Engineer: The surface this minibinder covers has an acidic helix beside a patch of loops and strands rich in tryptophan and tyrosine. It belongs to a flavodoxin-like domain-containing protein from Bacillota.

The target sequence is: MKTLIVYYSYSHGNTKKIAEALAKATEGDIERIETVKKYGPYEETVEVGQAEVQRGECPPLRPMNKDIAGYDVIALGSPTWWYTMAPAMRTFVTTHDFTGKKMIFFTTHGGWPGSAIKHLKNFTHADEVLGTIEVRFDPYGGDEQITPEKDVDAWISMMKKKVRG

The starting binder is: MSEKIKRLIRLAKLIIKAIGKNPKAKKLAKLIQEIIDSNGKASDEKIKEAEELVKMFINKIFN

Predicted starting complex, target first:
Amino acid sequence: MKTLIVYYSYSHGNTKKIAEALAKATEGDIERIETVKKYGPYEETVEVGQAEVQRGECPPLRPMNKDIAGYDVIALGSPTWWYTMAPAMRTFVTTHDFTGKKMIFFTTHGGWPGSAIKHLKNFTHADEVLGTIEVRFDPYGGDEQITPEKDVDAWISMMKKKVRG
Amino acid sequence: MSEKIKRLIRLAKLIIKAIGKNPKAKKLAKLIQEIIDSNGKASDEKIKEAEELVKMFINKIFN
């Protein structure tokens, strides 16, 4: 099956790391989504991000090079902001139709994964979910992966098998 | 009250609302109330303790 990985990543590249490993294993295409207006420094973005999450805001996205219509499997990846997906991913899932797609969801978090996976499933109206993962990174704001590499690798191997089948 | 301390109070209030079940929410709320009551003139130790708690929770909730 033809796979597209669509992800948002902000500061440490944690979500990007998982997206790249999944794309390699599934031989999928990869697309990073970006907001039209760039976020500022980390501490400012913590407050701005909270307000956007609380209001359910969907900031405009820069144009993408890939079209989901050309793919059988769509993998969506987001950092966890204030217990849910980042606002950029909220824009993506509310402006696209995932009918008939096989879905993969992955999120990154610092210890509190919240309802990000639940929200991703709800907003995409996903009928068929091949797998989900919540990957924990350093709770002190770094890029150290706390979820064991072998567990992430095993999950990625499972996704590779499912997209081939 | 300095802008740095005003930002600390704002962030702390957002965190307390978000983590209200966590036992450390009470501790942070008490520290912040003391800082407010002193018009930002609480001891350096109390301000630093509040900053460390805010930073720790932000990194858990925003990553």
């Amino acid at each position: 099956m033809k796979t597209l990985i669509v992800y948002y990543s902000y500061s440490h590249g944690n979500t990007k790391k998982i997206a790249e490993a999944l794309a390699k294993a599934t031989e999928g295409d990869i697309e990073r989504i970006e907001t039209v207006k760039k976020y500022g420094p980390y501490e400012e973005t913590v407050e701005v991000g909270q307000a956007e999450v609380q209001r359910g805001e969907c900031p405009p996205l820069r144009p993408m090079n890939k079209d989901i219509a050309g793919y059988d499997v769509i993998a969506l990846g987001s950092p966890t902001w204030w217990y849910t997906m980042a606002p950029a991913m909220r824009t993506f899932v509310t402006t696209h139709d995932f009918t008939g797609k096989k879905m993969i969801f992955f999120t990154t978090h610092g210890g509190w994964p919240g309802s990000a996976i639940k929200h991703l499933k709800n907003f995409t109206h996903a009928d068929e979910v091949l797998g989900t993962i919540e990957v924990r990174f350093d709770p002190y704001g770094g890029d150290e992966q706390i979820t064991p590499e072998k567990d992430v690798d095993a999950w990625i191997s499972m996704m590779k098998k499912k997209v081939r089948g | 009250m300095s802008e740095k301390i005003k930002r600390l109070i704002r962030l702390a209030k957002l965190i307390i609302k978000a983590i209200g079940k966590n036992p450390k929410a009470k501790k942070l709320a008490k520290l912040i109330q003391e800082i407010i009551d002193s018009n930002g003139k609480a001891s350096d130790e109390k301000i630093k303790e509040a900053e460390e708690l805010v930073k720790m929770f932000i990194n858990k909730i925003f990553n």

How do they meet?

Analyst: The structures and binding effects are all computed, not measured, and may be mistaken. On the binder's first helix, R10 forms a salt bridge with target E47, and L14 lies against target Q50 and W82. The binder's third helix and tail, from F57 to N63, reach among target Y42, W82, W112 and their neighbours.

Engineer: With that as the parent sequence, what do the binder replacements A12→G, I19→A, I58→K and I61→F do?

Analyst: Predicted binding is much weaker, and the variant has no reliable placement. The replacements shorten a side chain touching target W112, put a charge against target Y42 and V46, and introduce a rigid ring by target W82. Binder position 12 has no steady contact, but glycine may loosen its helix. Any of these could contribute.

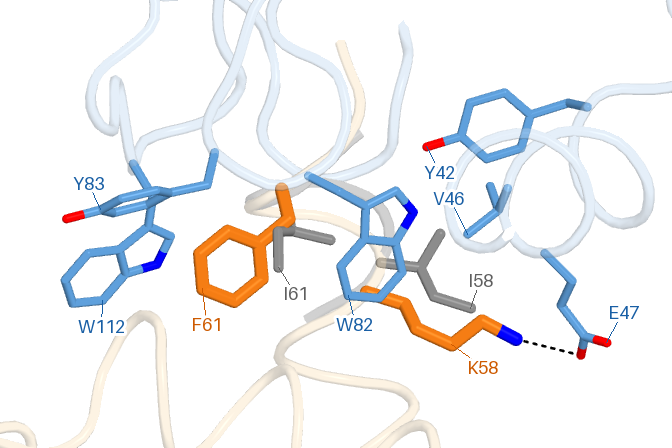
Binder replacements I61→F and I58→K are shown near target Y42, V46, W82 and W112, with old side chains gray, new ones orange and target residues blue. Dashes in these pictures mark polar contacts in a single prediction; the discussion ignores those that don't recur across predictions.

Engineer: What about A18→H, E52→K and F62→M?

Analyst: This variant is predicted to bind more strongly. Binder H18 keeps alanine's contact with target W82 and also reaches Q50, while binder K52 finds target Y140. In the tail, flexible methionine retains most of phenylalanine's partners, including target Y42, W81 and W82. The broader coverage may help, though no replacement is isolated. All three enter the parent sequence.

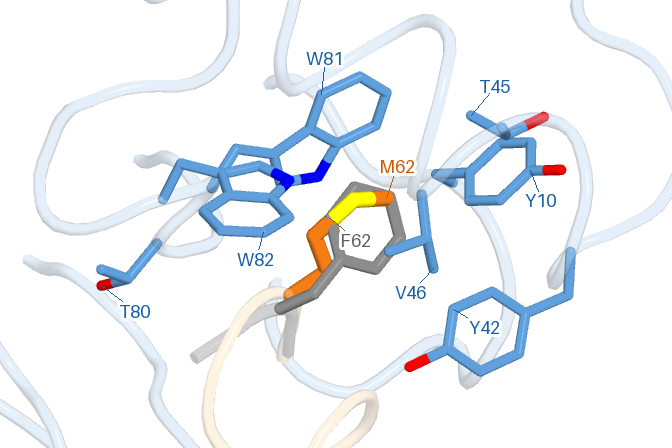
Binder replacement F62→M is shown among target Y10, Y42, W81 and W82.

Engineer: How does I19→V with M56→Q and K60→A fare?

Analyst: It gives far weaker predicted binding. Valine still touches target W112, and glutamine hydrogen-bonds to target Y140. However, binder positions 56 and 60 both lose target P139, and the backbones of binder I58 and M62 lose their hydrogen bonds to target Y42. That suggests a less secure seat for the end of the third helix.

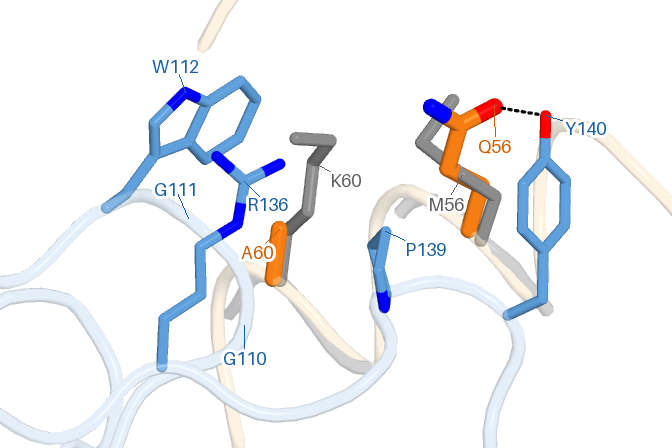
Binder replacements K60→A and M56→Q appear with target W112, P139 and Y140.

Engineer: And M56→A, F57→Y and K60→Y?

Analyst: Binding is much weaker in the prediction, with no dependable bound arrangement. In the parent sequence, these third-helix residues cover target W112, P139 and Y140. Alanine offers less surface and the tyrosines may crowd the site, but their effects cannot be separated.

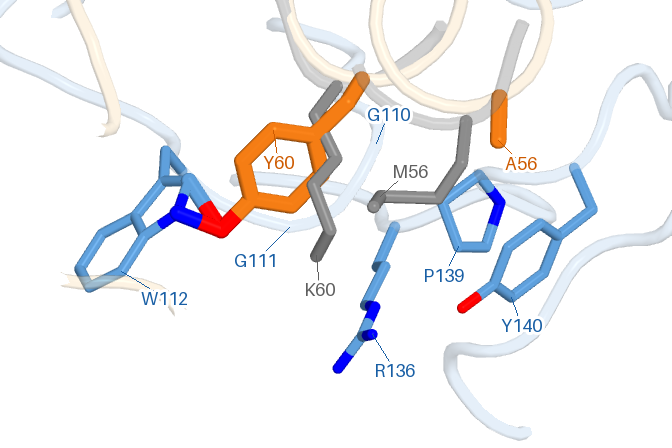
Binder replacements K60→Y and M56→A are drawn beside target W112, P139 and Y140.

Engineer: What happens with M56→Y, N59→H and I61→L?

Analyst: Predicted binding is stronger. Tyrosine keeps methionine's contacts with target P139 and Y140. Histidine preserves the hydrogen bond to the target's P139 backbone and rests against Y42 and G142, giving up asparagine's bond to Y42. Leucine retains the backbone pairing with target W82 and adds contact with Y83. Together they probably fit the loops more closely, and all are carried forward.

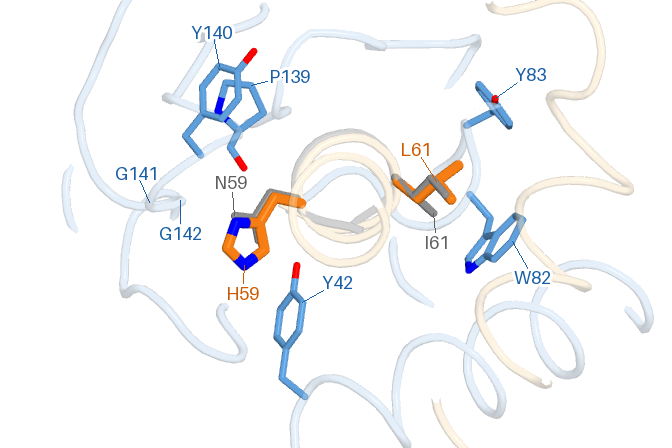
Binder replacements N59→H and I61→L are shown with target Y42, W82, Y83 and P139.

Engineer: What does L11→N do alone?

Analyst: It strengthens predicted binding and joins the parent sequence. Leucine on the first helix lies against target E43, V46 and E47. Asparagine still touches V46 and hydrogen-bonds to the E43 backbone, so a small polar group seems to suit this acidic helix. Elsewhere, binder L14 gains target V46 and binder H59 bonds to target H12, although a few other contacts drop away.

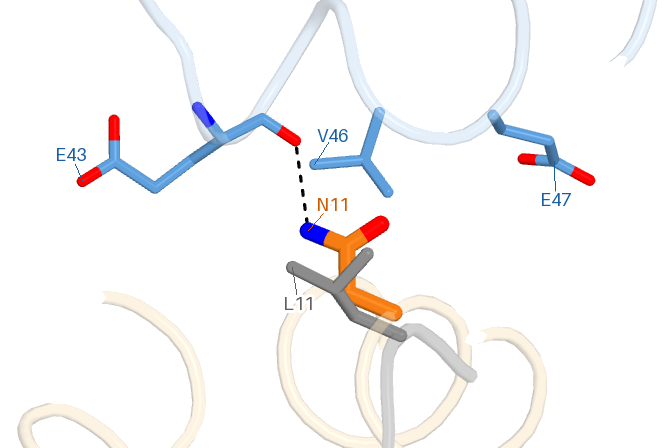
Binder replacement L11→N appears beside target E43, V46 and E47.

Engineer: How about R7→H, I19→F and L61→Y?

Analyst: The prediction is much weaker binding, without a trustworthy position on the target. Histidine removes most of arginine's positive charge beside target E43 and E44. The other two replacements put rings where aliphatic side chains meet target W112, possibly overfilling that space.

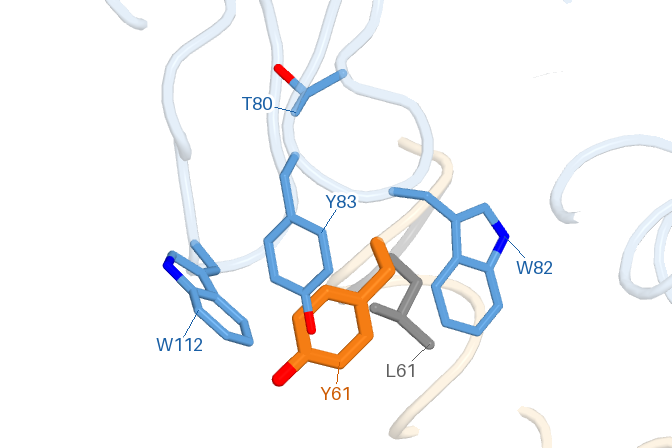
Binder replacement L61→Y is drawn with target T80, W82, Y83 and W112.

Engineer: What follows from R7→I, R10→E and F57→I?

Analyst: Modelled binding becomes far weaker, and the binder's placement is uncertain. Both arginines face the target's acidic helix, and glutamate would turn the salt bridge with target E47 into a repulsion. That is a plausible cause, but the binder also gives up a ring against target W112.

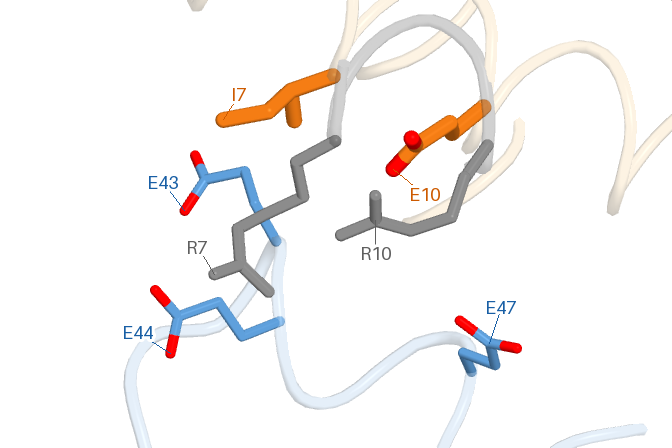
Binder replacements R7→I and R10→E are shown near target E43, E44 and E47.

Engineer: Suppose the replacements are N11→K, I19→F and F57→G?

Analyst: Much weaker binding is predicted, with no convincing complex. Lysine replaces the asparagine that bonds to the target's E43 backbone. Around target W112, one partner grows and another loses its side chain. Glycine could also destabilize the third helix, so lysine cannot be singled out.

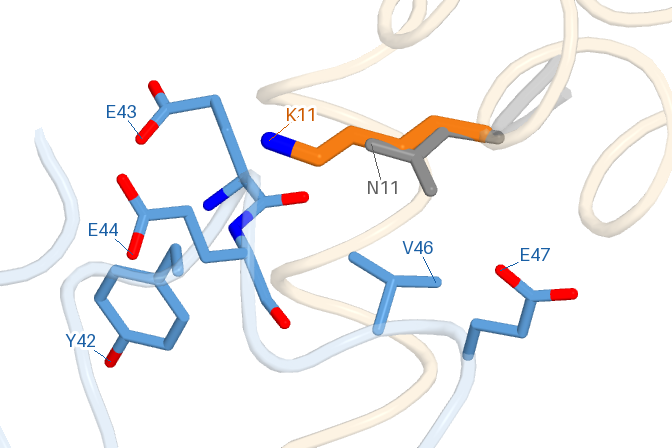
Binder replacement N11→K is shown near target E43, V46 and E47, with the variant laid onto the parent sequence's pose.

Engineer: What about R7→W, N11→S, K55→R and N63→M?

Analyst: Predicted binding is far weaker. Tryptophan bonds to the target's E43 backbone and arginine forms a salt bridge with that residue, but serine only grazes target V46. At the binder's tip, methionine gains packing while losing asparagine's hydrogen bonds to target N14, Y42, H109 and G142. Trading that polar network for a greasy side chain may be costly.

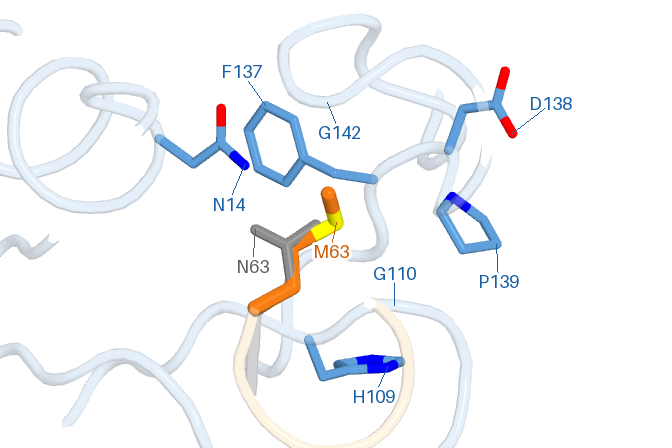
Binder replacement N63→M appears among target N14, H109, F137 and G142.

Engineer: How do K24→M, Y56→W and K60→F compare?

Analyst: They leave predicted binding much weaker. Methionine loses the second helix's hydrogen bond to target Y140, while tryptophan keeps tyrosine's partners. Phenylalanine lies against target G110, G111 and W112, but binder I19 and F57 both lose W112. The new ring may be displacing its neighbours.

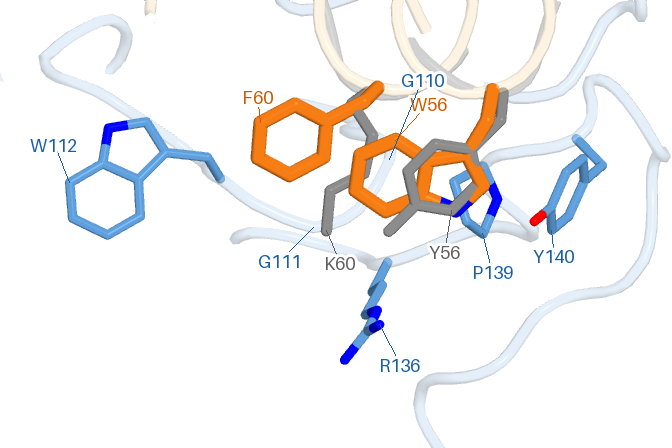
Binder replacements K60→F and Y56→W are drawn with target G111, W112, P139 and Y140.

Engineer: And K60→D by itself?

Analyst: The variant is expected to bind much more weakly, and no clear bound position emerges. Lysine sits near the target's positive R136, so aspartate might look attractive, but that charge pairing does not explain the result. Lysine also lies along target W112 and P139. Its long, flexible chain probably supplies packing that a short carboxylate cannot.

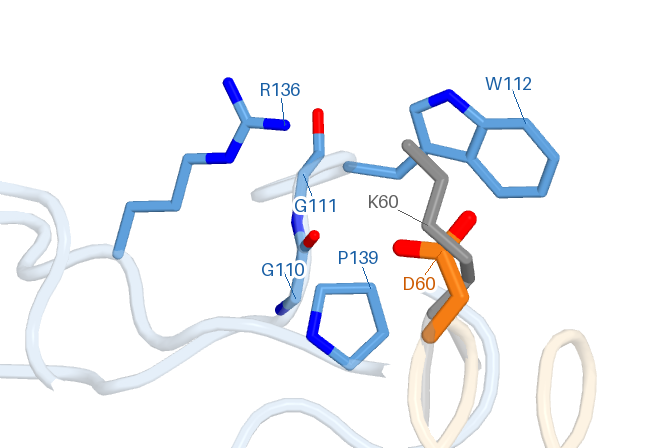
Binder replacement K60→D is shown beside target W112, R136 and P139.

Engineer: What do K4→E, I16→L, K24→E and K55→R give?

Analyst: They give stronger predicted binding, and all four pass into the parent sequence. Binder K55 only brushes target P139, whereas arginine forms a salt bridge with target E43. Binder H18 also gains a backbone hydrogen bond to target Y83. Binder positions 4 and 16 make no steady contact before or after, and position 24 loses its bond to target Y140. The salt bridge is a plausible contributor, though it is not isolated.

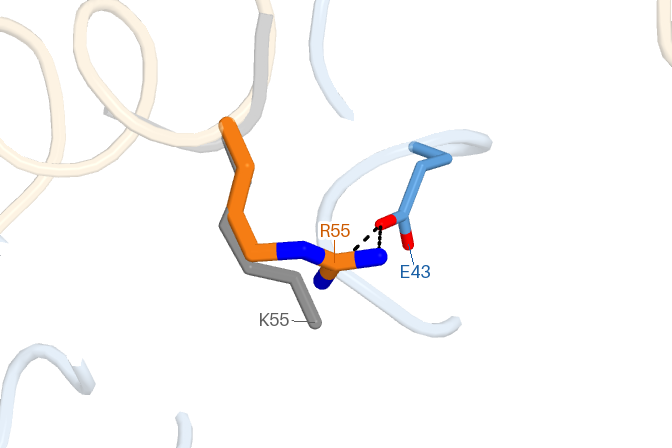
Binder replacement K55→R appears with target E43.

Engineer: What is the effect of R10→Q, N11→R and I58→T?

Analyst: Computed binding is much weaker. The new arginine keeps the bond to the target's E43 backbone, but the salt bridges from binder positions 10 and 55 both disappear. Threonine touches target V46 without reaching Y42 as isoleucine does. Extra packing elsewhere apparently fails to compensate.

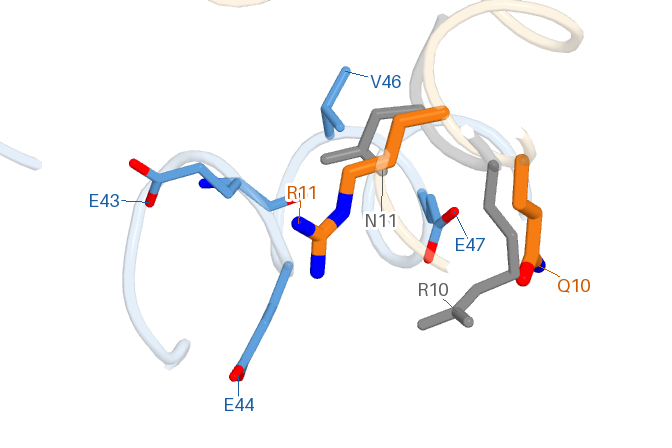
Binder replacements N11→R and R10→Q are drawn near target E43, V46 and E47.

Engineer: How does I15→P fare?

Analyst: It makes predicted binding far weaker, leaving the complex poorly defined. Isoleucine hardly reaches target W82, so lost contact explains little. Proline lacks the backbone hydrogen needed for helical bonding and probably distorts the first helix.

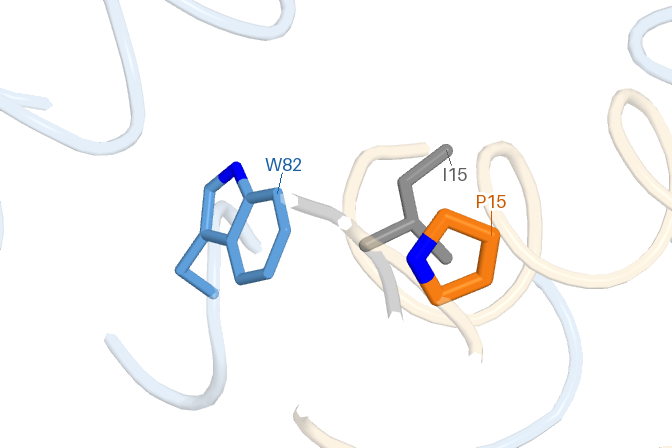
Binder replacement I15→P is shown next to target W82.

Engineer: What about L14→W, H59→W and L61→D?

Analyst: Predicted binding is much weaker here, with no credible placement. The tryptophans add bulk where leucine meets target V46, E47 and Q50 and where histidine fits against the target's P139 loop. Aspartate would put a charge among target W82, Y83 and W112. Crowding and charge burial are both possible causes.

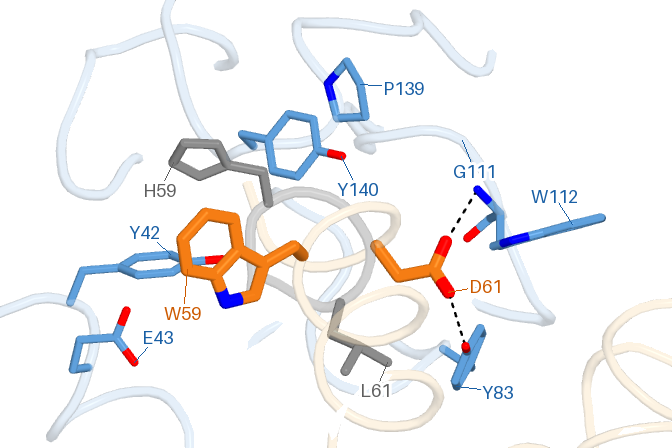
Binder replacements H59→W and L61→D appear with target Y42, Y83, W112 and P139.

Engineer: And L14→R, F57→M, I58→R and K60→T?

Analyst: The modelled binding is far weaker, and the new contacts cannot be assigned reliably. Arginines replace hydrophobic side chains against target V46, while the other replacements alter partners of target W112. Positive charge near the acidic helix may be unhelpful where it displaces close packing.

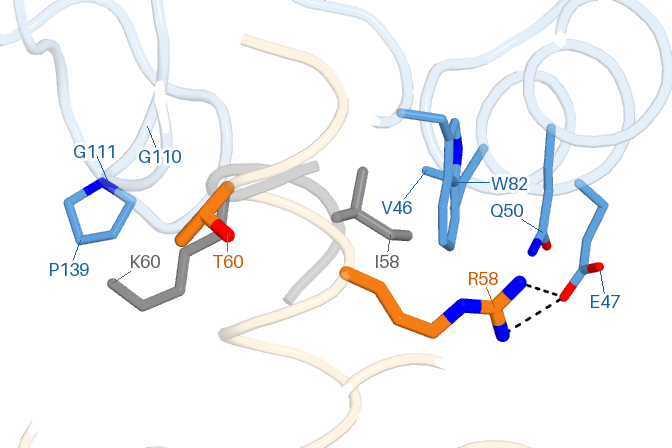
Binder replacements K60→T and I58→R are drawn with target V46, E47, W82 and P139.

Engineer: Which design comes out best overall?

Analyst: It is the parent sequence carrying K4→E, L11→N, I16→L, A18→H, K24→E, E52→K, K55→R, M56→Y, N59→H, I61→L and F62→M. Its predicted binding is much stronger than the starting binder's, and its interface is modelled with confidence.

Its sequence is: MSEEIKRLIRNAKLILKHIGKNPEAKKLAKLIQEIIDSNGKASDEKIKEAEKLVRYFIHKLMN

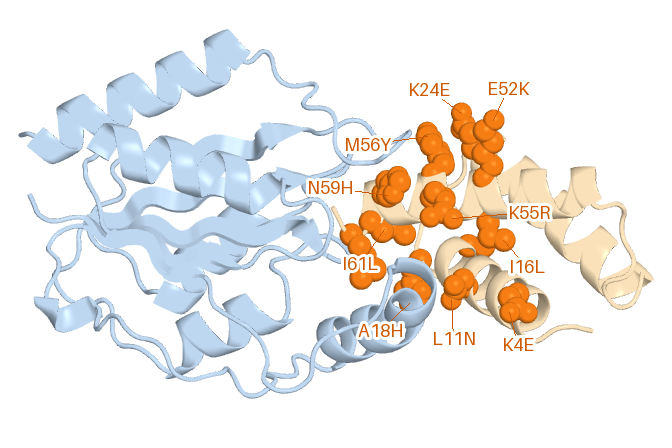
The whole final complex shows the target in pale blue and the binder in pale orange, with side chains that differ from the start as orange spheres.

Engineer: What does this target want from a binder?

Analyst: Along the acidic helix, the predictions favor binder R10 and R55 for salt bridges to target E47 and E43, a small hydrogen-bonding side chain at binder N11, and hydrophobic binder L14 and I58 against target V46. Binder H18 spans target Q50 and W82.

At the aromatic loops, they favor binder I19, F57, K60 and L61 around target W112, the rings of binder Y56 and H59 against target P139, and flexible binder M62 beside target W81 and W82. Polar binder N63 ends the chain with hydrogen bonds to target N14 and the nearby strands.

They disfavor aspartate at binder position 60 and proline within the first helix. Less certainly, because those replacements come in groups, they argue against removing the salt bridges, putting charges at hydrophobic contacts, or crowding target W112 with extra rings.